# A minibinder interface with a Brucella ArsR/SmtB family transcription factor

The starting design is an 80-residue minibinder that lays four strands and a helix against a mostly helical surface of its target, an ArsR/SmtB family transcription factor from Brucella.

Target sequence: MKHYVPNRPIINELSQKLNALANPNRLSIIAHLNNGEMTVGTLADAVGLGQSALSQHLLKMKIIGLVQARKKGQLRFYSLTDELSNSLIGSAVVSELKRRHTIR

Starting design: DRYIRFTVRIDDDTRIRYRFYITRNGDGTYRLRIYVTITTGDTTTTRGVSYTITGEEADEFFDFVLDIAEDNDDDFEVVD

The predicted pose of the binder on its target:
């Protein structure tokens, strides 16, 4: 079996994670969400983005499983999933960012 | 041997440097080594991972990472 991009999990997984982890805005989102879940409004202020631009980043990250959302009333809270911790390149980035900011 | 390095800045104090090495093994496969270096202020820490991949995977991944580096770092480095 060799002509199936979905069946090359190591390169496909690395590419998806690198695409997410090479963007400064998405790295900033990850750094803030390491401290716990945040609403879209609070996160937009923290990373210095408009809410529309933040939502586009969060959608991309949600599609590949990096973040999850929960609703409470009309508020939407985002948090990191375990997907970054379970990936080799993602765990390296998250672990190091967390080490430097664990004194929350 | 092939190499790409690029840096992504999160803020004035923190940056992440990615380095990718692709070298040919004696059996015709390739070794992909990835180093992630995070610098905050004066403190620098590096973690590395490696994989054995095919030549087709190496070519595909190298081209992909080059595109990412070009998009995110005006000073990226490539050796082909």
């Amino acid at each position: 079996m060799k002509h199936y991009v979905p069946n090359r999990p190591i390169i496909n997984e690395l590419s998806q994670k690198l695409n997410a982890l090479a963007n400064p805005n998405r790295l900033s989102i990850i750094a803030h969400l390491n401290n716990g879940e945040m609403t879209v409004g609070t996160l937009a202020d923290a990373v210095g983005l408009g809410q529309s631009a933040l939502s586009q980043h969060l959608l991309k990250m949600k599609i590949i499983g990096l973040v999850q959302a929960r609703k409470k009333g009309q508020l939407r809270f985002y948090s990191l999933t375990d997907e970054l911790s379970n990936s080799l390149i993602g765990s390296a980035v998250v672990s190091e960012l967390k080490r430097r900011h664990t004194i929350r | 041997d092939r190499y790409i390095r690029f840096t992504v800045r999160i803020d004035d104090d923190t940056r992440i440097r990615y380095r990718f090495y692709i070298t040919r093994n004696g059996d015709g496969t390739y070794r992909l080594r990835i180093y992630v270096t995070i610098t905050t202020g004066d403190t620098t820490t590096t973690r590395g991972v490696s994989y054995t991949i095919t030549g087709e995977e190496a070519d595909e991944f190298f081209d992909f990472v080059l595109d990412i580096a070009e998009d995110n770092d005006d000073d990226f480095e490539v050796v082909d």

The binder's first two strands cover target L18, A22 and L27. Strands 3 and 4 reach from target I10 and L14 across to the stretch between L88 and R100, while the binder's helix follows the target from R8 to A22. All structures and binding effects here are model predictions, so experiments might show something different.

## The helix, the central sheet and an outlying loop

With E57A+F61L, the predicted affinity of the binder for the target falls. In the starting helix, E57 rests against target R8 and I11, and F61 covers target I11 and L14. Both swaps shrink a side chain, which may loosen this packing, but the candidate has no reliable pose in which to check.

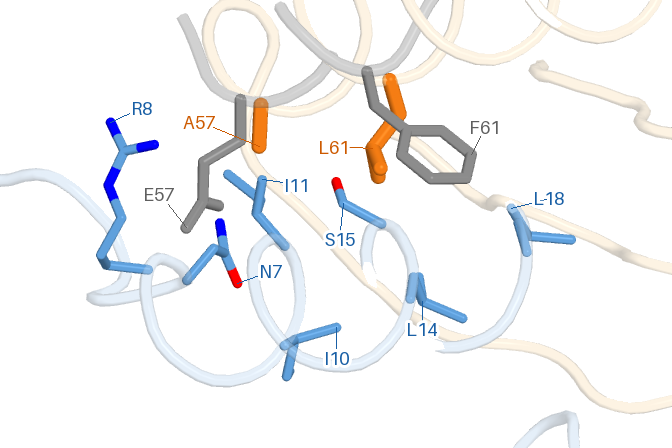
E57A+F61L near target R8, I11 and L14, with old side chains in gray, new ones in orange and target residues in blue. Dashes in these pictures mark polar contacts in a single prediction; the text counts only contacts that most of the models share.

Summary for D13E: a neutral change in predicted binding. Neither acid makes a lasting target contact from this binder loop, which probably explains why the extra length matters little. Binder I53 picks up a contact with target I11, but the starting design remains the best design so far.

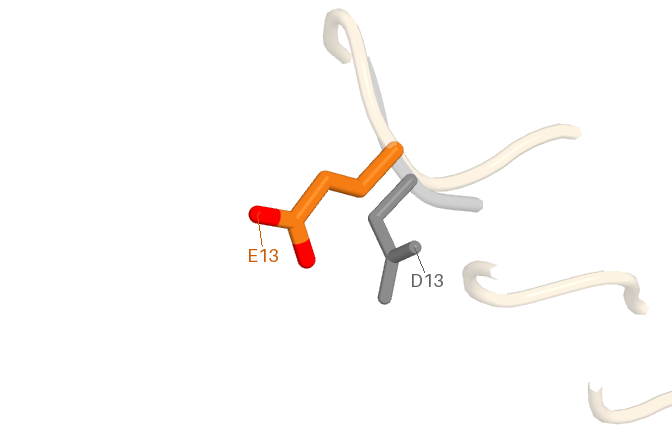
D13E, with no target residue close enough to be drawn.

The Y18T+F64L swaps severely compromise predicted affinity. On strand 2, Y18 lies against target L18 and I89 and hydrogen-bonds to the backbone of target L21, while F64 on the helix touches target S15. The candidate cannot be placed with confidence. Threonine is probably too short to fill the tyrosine's space, though either swap could be responsible.

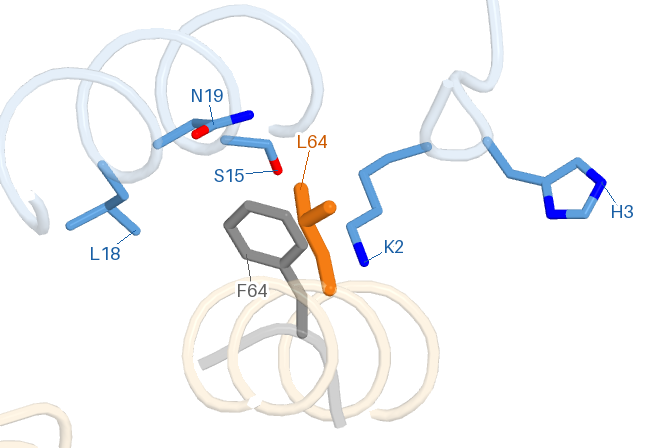
F64L beside target S15, L18 and N19.

With Y18F+T40L, predicted affinity drops steeply, and the binding arrangement becomes uncertain. Each swap removes a hydroxyl from a hydrogen-bonding residue: binder Y18 bonds to target L21, and T40 on strand 3 to target R100. This pair alone cannot show whether either bond is needed.

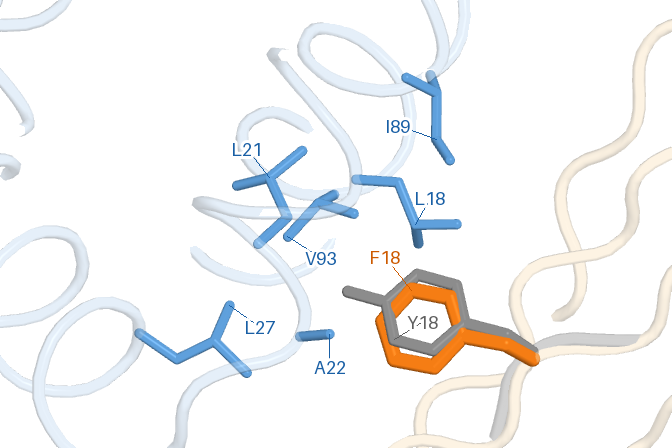
Y18F laid onto the earlier design's pose, among target L18, L21 and I89.

Summary for Y51F+F61Y: a large predicted setback. Y51 on strand 4 meets target I10, L14 and L88, next to where binder F61 covers target I11 and L14. No dependable pose emerges. A new hydroxyl at position 61 may be costly to bury among these nonpolar side chains, but its effect is not isolated.

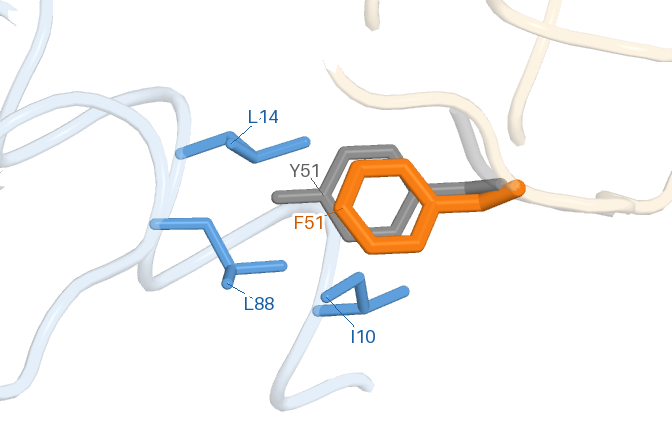
Y51F laid onto the earlier design's pose, near target I10, L14 and L88.

## Around target S15, A22 and R100

The I38Q+F64Q swaps boost predicted affinity, and this candidate becomes the best design so far. On strand 3, I38 lies against target E96 and R100 and bonds to the arginine through its own backbone. Q38 keeps the E96 contact and hydrogen-bonds to the target backbone at E96 and L97. On the helix, Q64 touches target S15 as F64 does, and adds a hydrogen bond to it. Target R100 also changes partners, leaving binder T40 for a salt bridge with binder D11 and a hydrogen bond with binder T14. Amides plausibly suit these polar surroundings better than hydrocarbons do, although the credit cannot be divided.

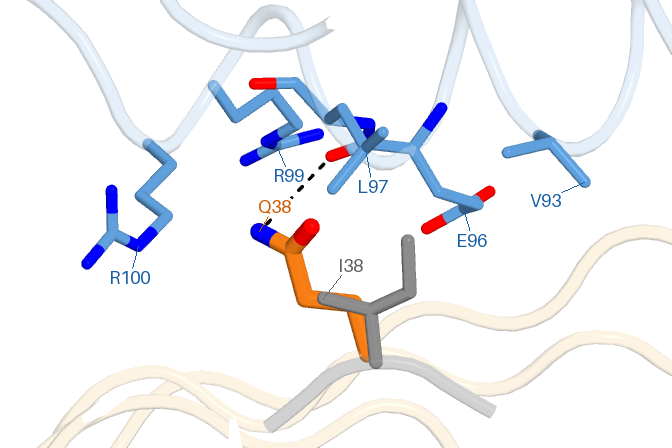
I38Q beside target E96, L97 and R100.

With F6S, the binder's expected affinity falls sharply. The ring of F6 on strand 1 covers target A22, and with serine there the model finds no convincing placement. Because the swap comes alone, the loss belongs to this position. A small polar residue probably leaves the alanine uncovered, and may also weaken the binder's own fold.

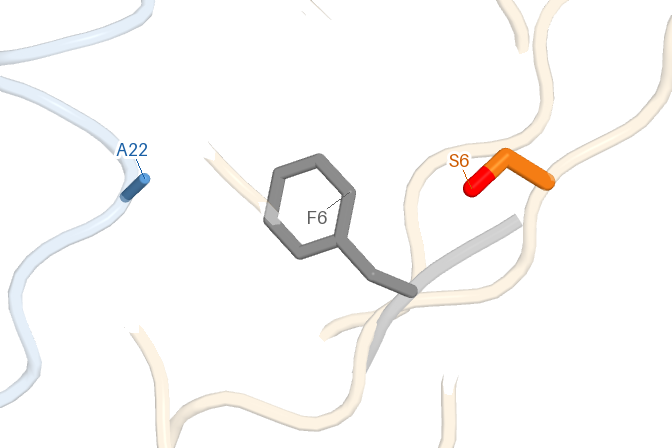
F6S laid onto the earlier design's pose, next to target A22.

Summary for T40L+Q64F: a major setback in modelled binding. Binder T40 has no stable target contact in the best design so far, whereas Q64 hydrogen-bonds to target S15. Phenylalanine cannot make that bond, which is a possible cause, but the candidate's pose is too uncertain to confirm it.

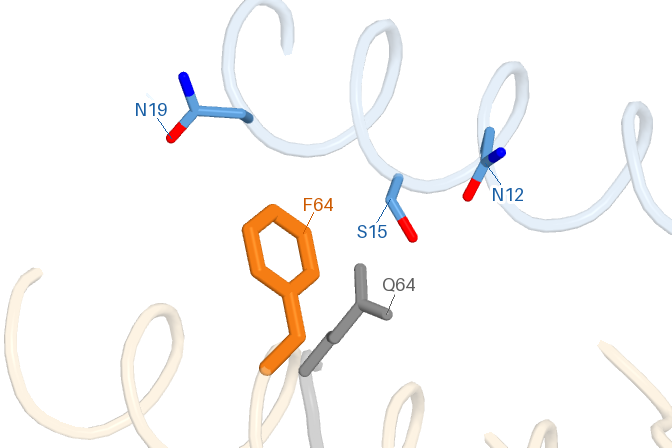
Q64F near target N12, S15 and N19.

The V8L+V36W swaps greatly weaken predicted binding. V8 on strand 1 nestles among target A22, P24 and L27, and V36 on strand 3 sits against target A92 and V93. Both replacements are larger, tryptophan especially, so crowding is a reasonable guess. There is no trustworthy complex to show where it might occur.

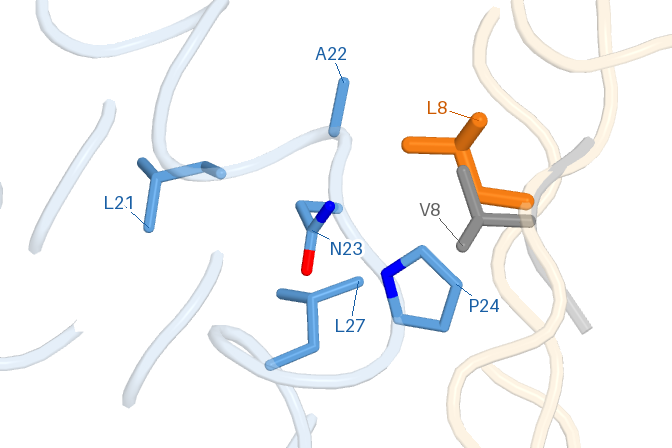
V8L laid onto the earlier design's pose, among target A22, P24 and L27.

## Strands 3 and 4 and their neighbors

With T40L+R47K, predicted affinity rises, and both swaps are carried forward. L40 reaches target R100, which T40 no longer holds, while binder T14 lets go of that arginine. On strand 4, R47 touches target A92 and S95, whereas K47 touches target A92 and E96. Binder E57 also gains a hydrogen bond to the backbone of target N7.

Leucine may suit the arginine's hydrocarbon stem, and lysine puts a positive charge near a glutamate. Since T40L also appears in two much poorer candidates, any benefit from it seems to depend on context.

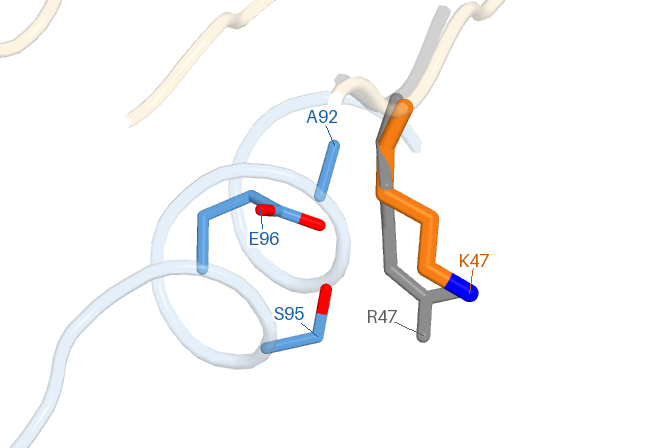
R47K beside target A92, S95 and E96.

Summary for R9E+V36I: a setback for computed affinity. Position 9 on strand 1 only grazes target P24 with either charge. At binder position 36, the larger isoleucine trades contact with target V93 for I89 and A92. New contacts appear with target M1, H3 and P6, while binder E57 loses target N7. These mixed changes do not clearly explain the decline.

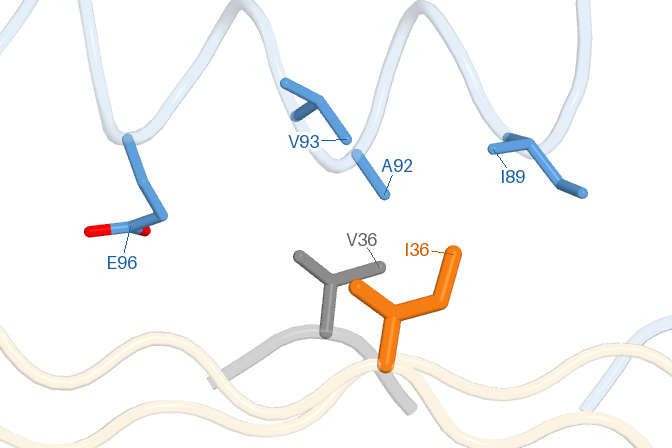
V36I among target I89, A92, V93 and E96.

The Y51E swap boosts predicted affinity and joins the best design so far. The tyrosine on strand 4 leans on target L14 and L88, while the glutamate touches target I10 instead. Elsewhere, binder Y18 gains contact with target I89, the backbone of binder K47 bonds to target E96, and binder E57 loses target N7.

Giving up aromatic packing is not an obvious route to improvement. The smaller residue may let the sheet settle differently, or its charge may suit nearby target R8, though no salt bridge between them is seen.

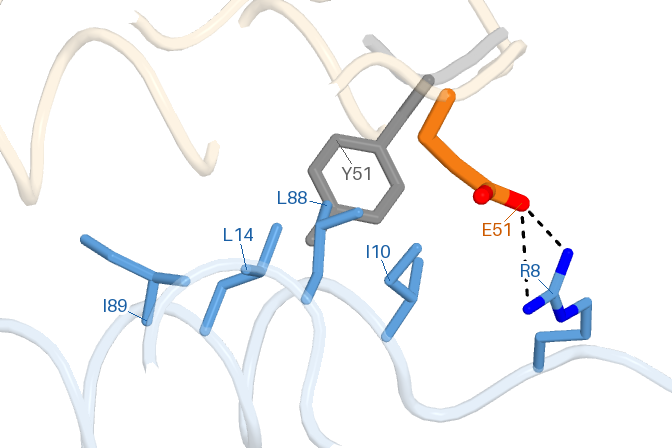
Y51E near target R8, I10, L14 and L88.

## The target face from L14 to N19

With E51Y+Q64F, modelled affinity falls a long way. Binder Y51 again covers target I10, L14 and L88, and F64 spreads over target S15, L18 and N19 without the hydrogen bond to S15. Binder Y18 loses target I89, and binder K47 loses its backbone bond to target E96. The rings touch more of the target than the polar residues do, so broader contact alone is a poor guide here.

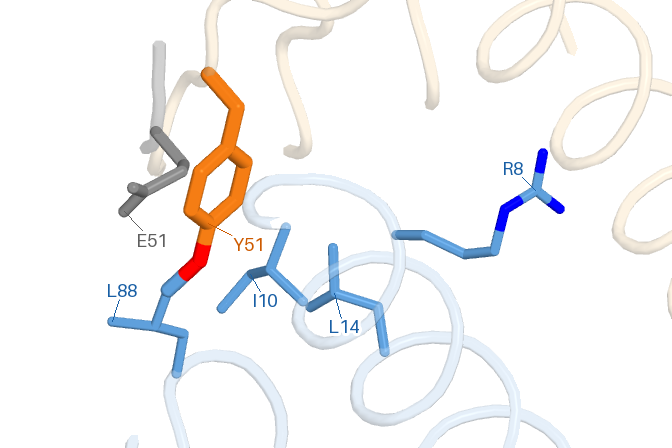
E51Y near target R8, I10, L14 and L88.

Summary for S50A+I68G: a severe predicted setback, with no well-defined complex. S50 on strand 4 merely brushes target L88, but I68 on the helix presses against target L18 and N19. Glycine removes that side chain and tends to destabilize helices, making I68G the likelier cause, though it is not tested alone.

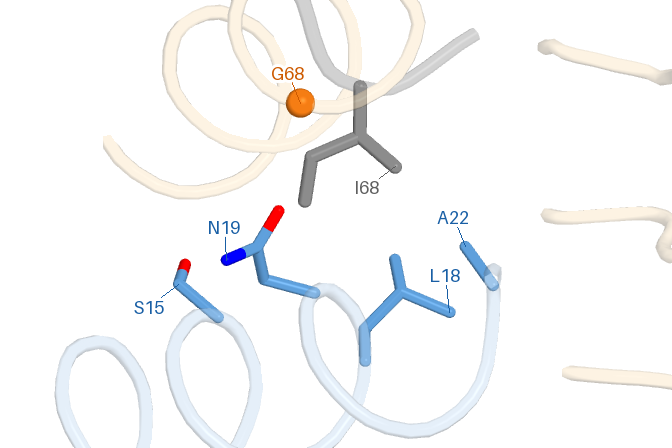
I68G laid onto the earlier design's pose, near target S15, L18, N19 and A22.

The I34A+Q64F swaps badly compromise expected affinity. I34 on strand 3 reaches target L14, and alanine falls short of it. Binder F64 touches target S15 and N19 but lacks the glutamine's hydrogen bond. New contacts from binder T14 and I53 do not make up the difference. Every candidate carrying Q64F fares much worse, which suggests that the glutamine matters, although another swap always accompanies it.

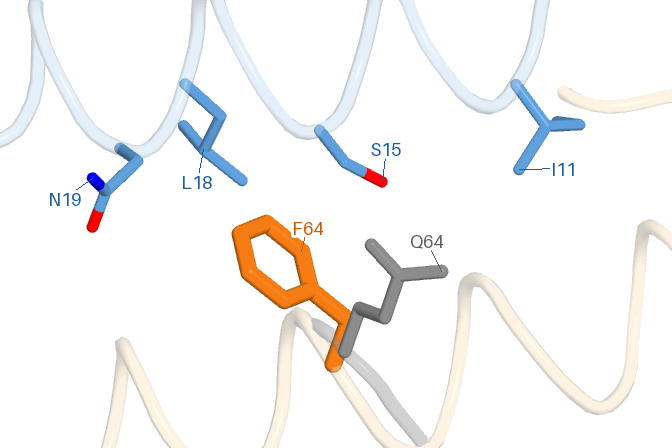
Q64F beside target I11, S15, L18 and N19.

## The sheet against target I89 to R100

With Y18F+T45S, predicted affinity stays about where it was, and the swaps are not kept. Binder F18 retains the packing against target L18, I89 and V93 but loses the bond to target L21. On strand 4, S45 keeps the threonine's hydrogen bond to target E96 and adds one to target R99.

The ring at position 18 may matter more than its hydroxyl, or S45 may offset the loss. Y18F and L40 coexist here without harm, so their earlier poor showing seems to depend on the rest of the sequence.

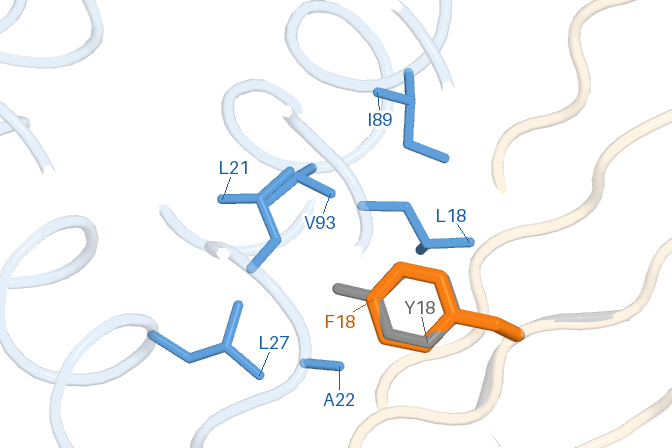
Y18F among target L18, L21, I89 and V93.

Summary for Y18F+Q38V: a large setback in predicted binding. Binder F18 holds target L18 and V93 but loses target I89 and the bond to L21. Binder Q38, which now rests against target R100, gives way to a valine that touches target E96. The bond from the binder's K47 backbone to target E96 also disappears. Since Y18F is tolerated alongside T45S, suspicion falls on Q38V.

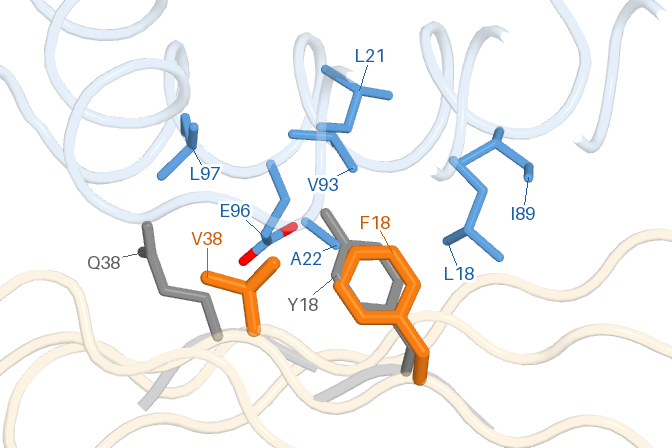
Y18F+Q38V with target L18, L21, I89, V93 and E96.

The Q38V+G48S swaps sharply reduce predicted affinity. Position 48 on strand 4 makes no persistent target contact as either residue. Binder V38 again exchanges target R100 for E96, and the K47 backbone bond is again lost, as are the contacts of binder Y18 and V36 with target I89 and V93, respectively. The shared pattern suggests that a short, branched, nonpolar residue fits poorly at this charged site, though G48S may contribute.

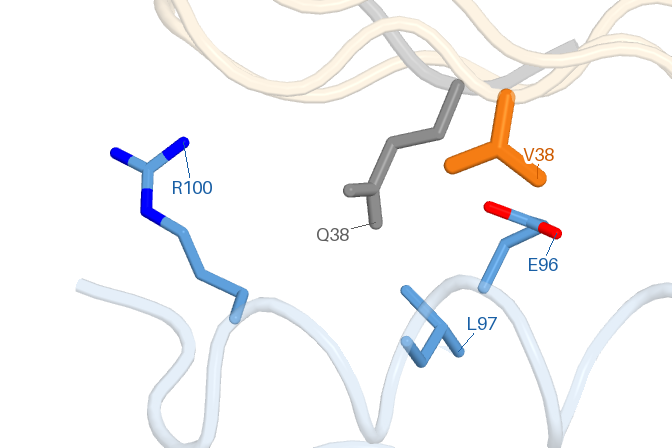
Q38V beside target E96, L97 and R100.

## The whole interface

The best design overall carries I38Q+T40L+R47K+Y51E+F64Q. It is predicted to bind far better than the starting design, and its interface is modelled with confidence.

Final design: DRYIRFTVRIDDDTRIRYRFYITRNGDGTYRLRIYVTQTLGDTTTTKGVSETITGEEADEFFDQVLDIAEDNDDDFEVVD

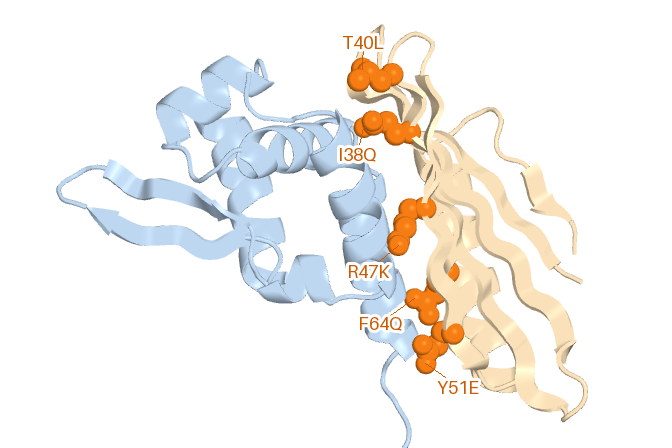
The final complex, with the target in pale blue, the binder in pale orange and side chains that differ from the start as orange spheres.

The predictions favor a nonpolar center with closely matched side chains. Binder F6, Y18 and F61 supply rings for target A22, L18 and the I11/L14 patch, respectively. Compact valines at binder positions 8 and 36, and isoleucines at 34 and 68, fill in around them. Of these positions, only 6 is tested alone.

Around that center, the predictions favor polar side chains with some reach: binder Q64 bonding to target S15, Q38 beside target E96 to R100, K47 next to target E96, and glutamate rather than tyrosine at binder position 51. Binder L40 against target R100 is favored in company with K47.

They argue against small residues at binder positions 6, 18, 34 and 68, extra bulk at 8 and 36, leucine or tyrosine at 61, valine at 38 and a return to phenylalanine at 64. Most of these cautions rest on paired swaps, and the best supported are to keep F6, Q38 and Q64.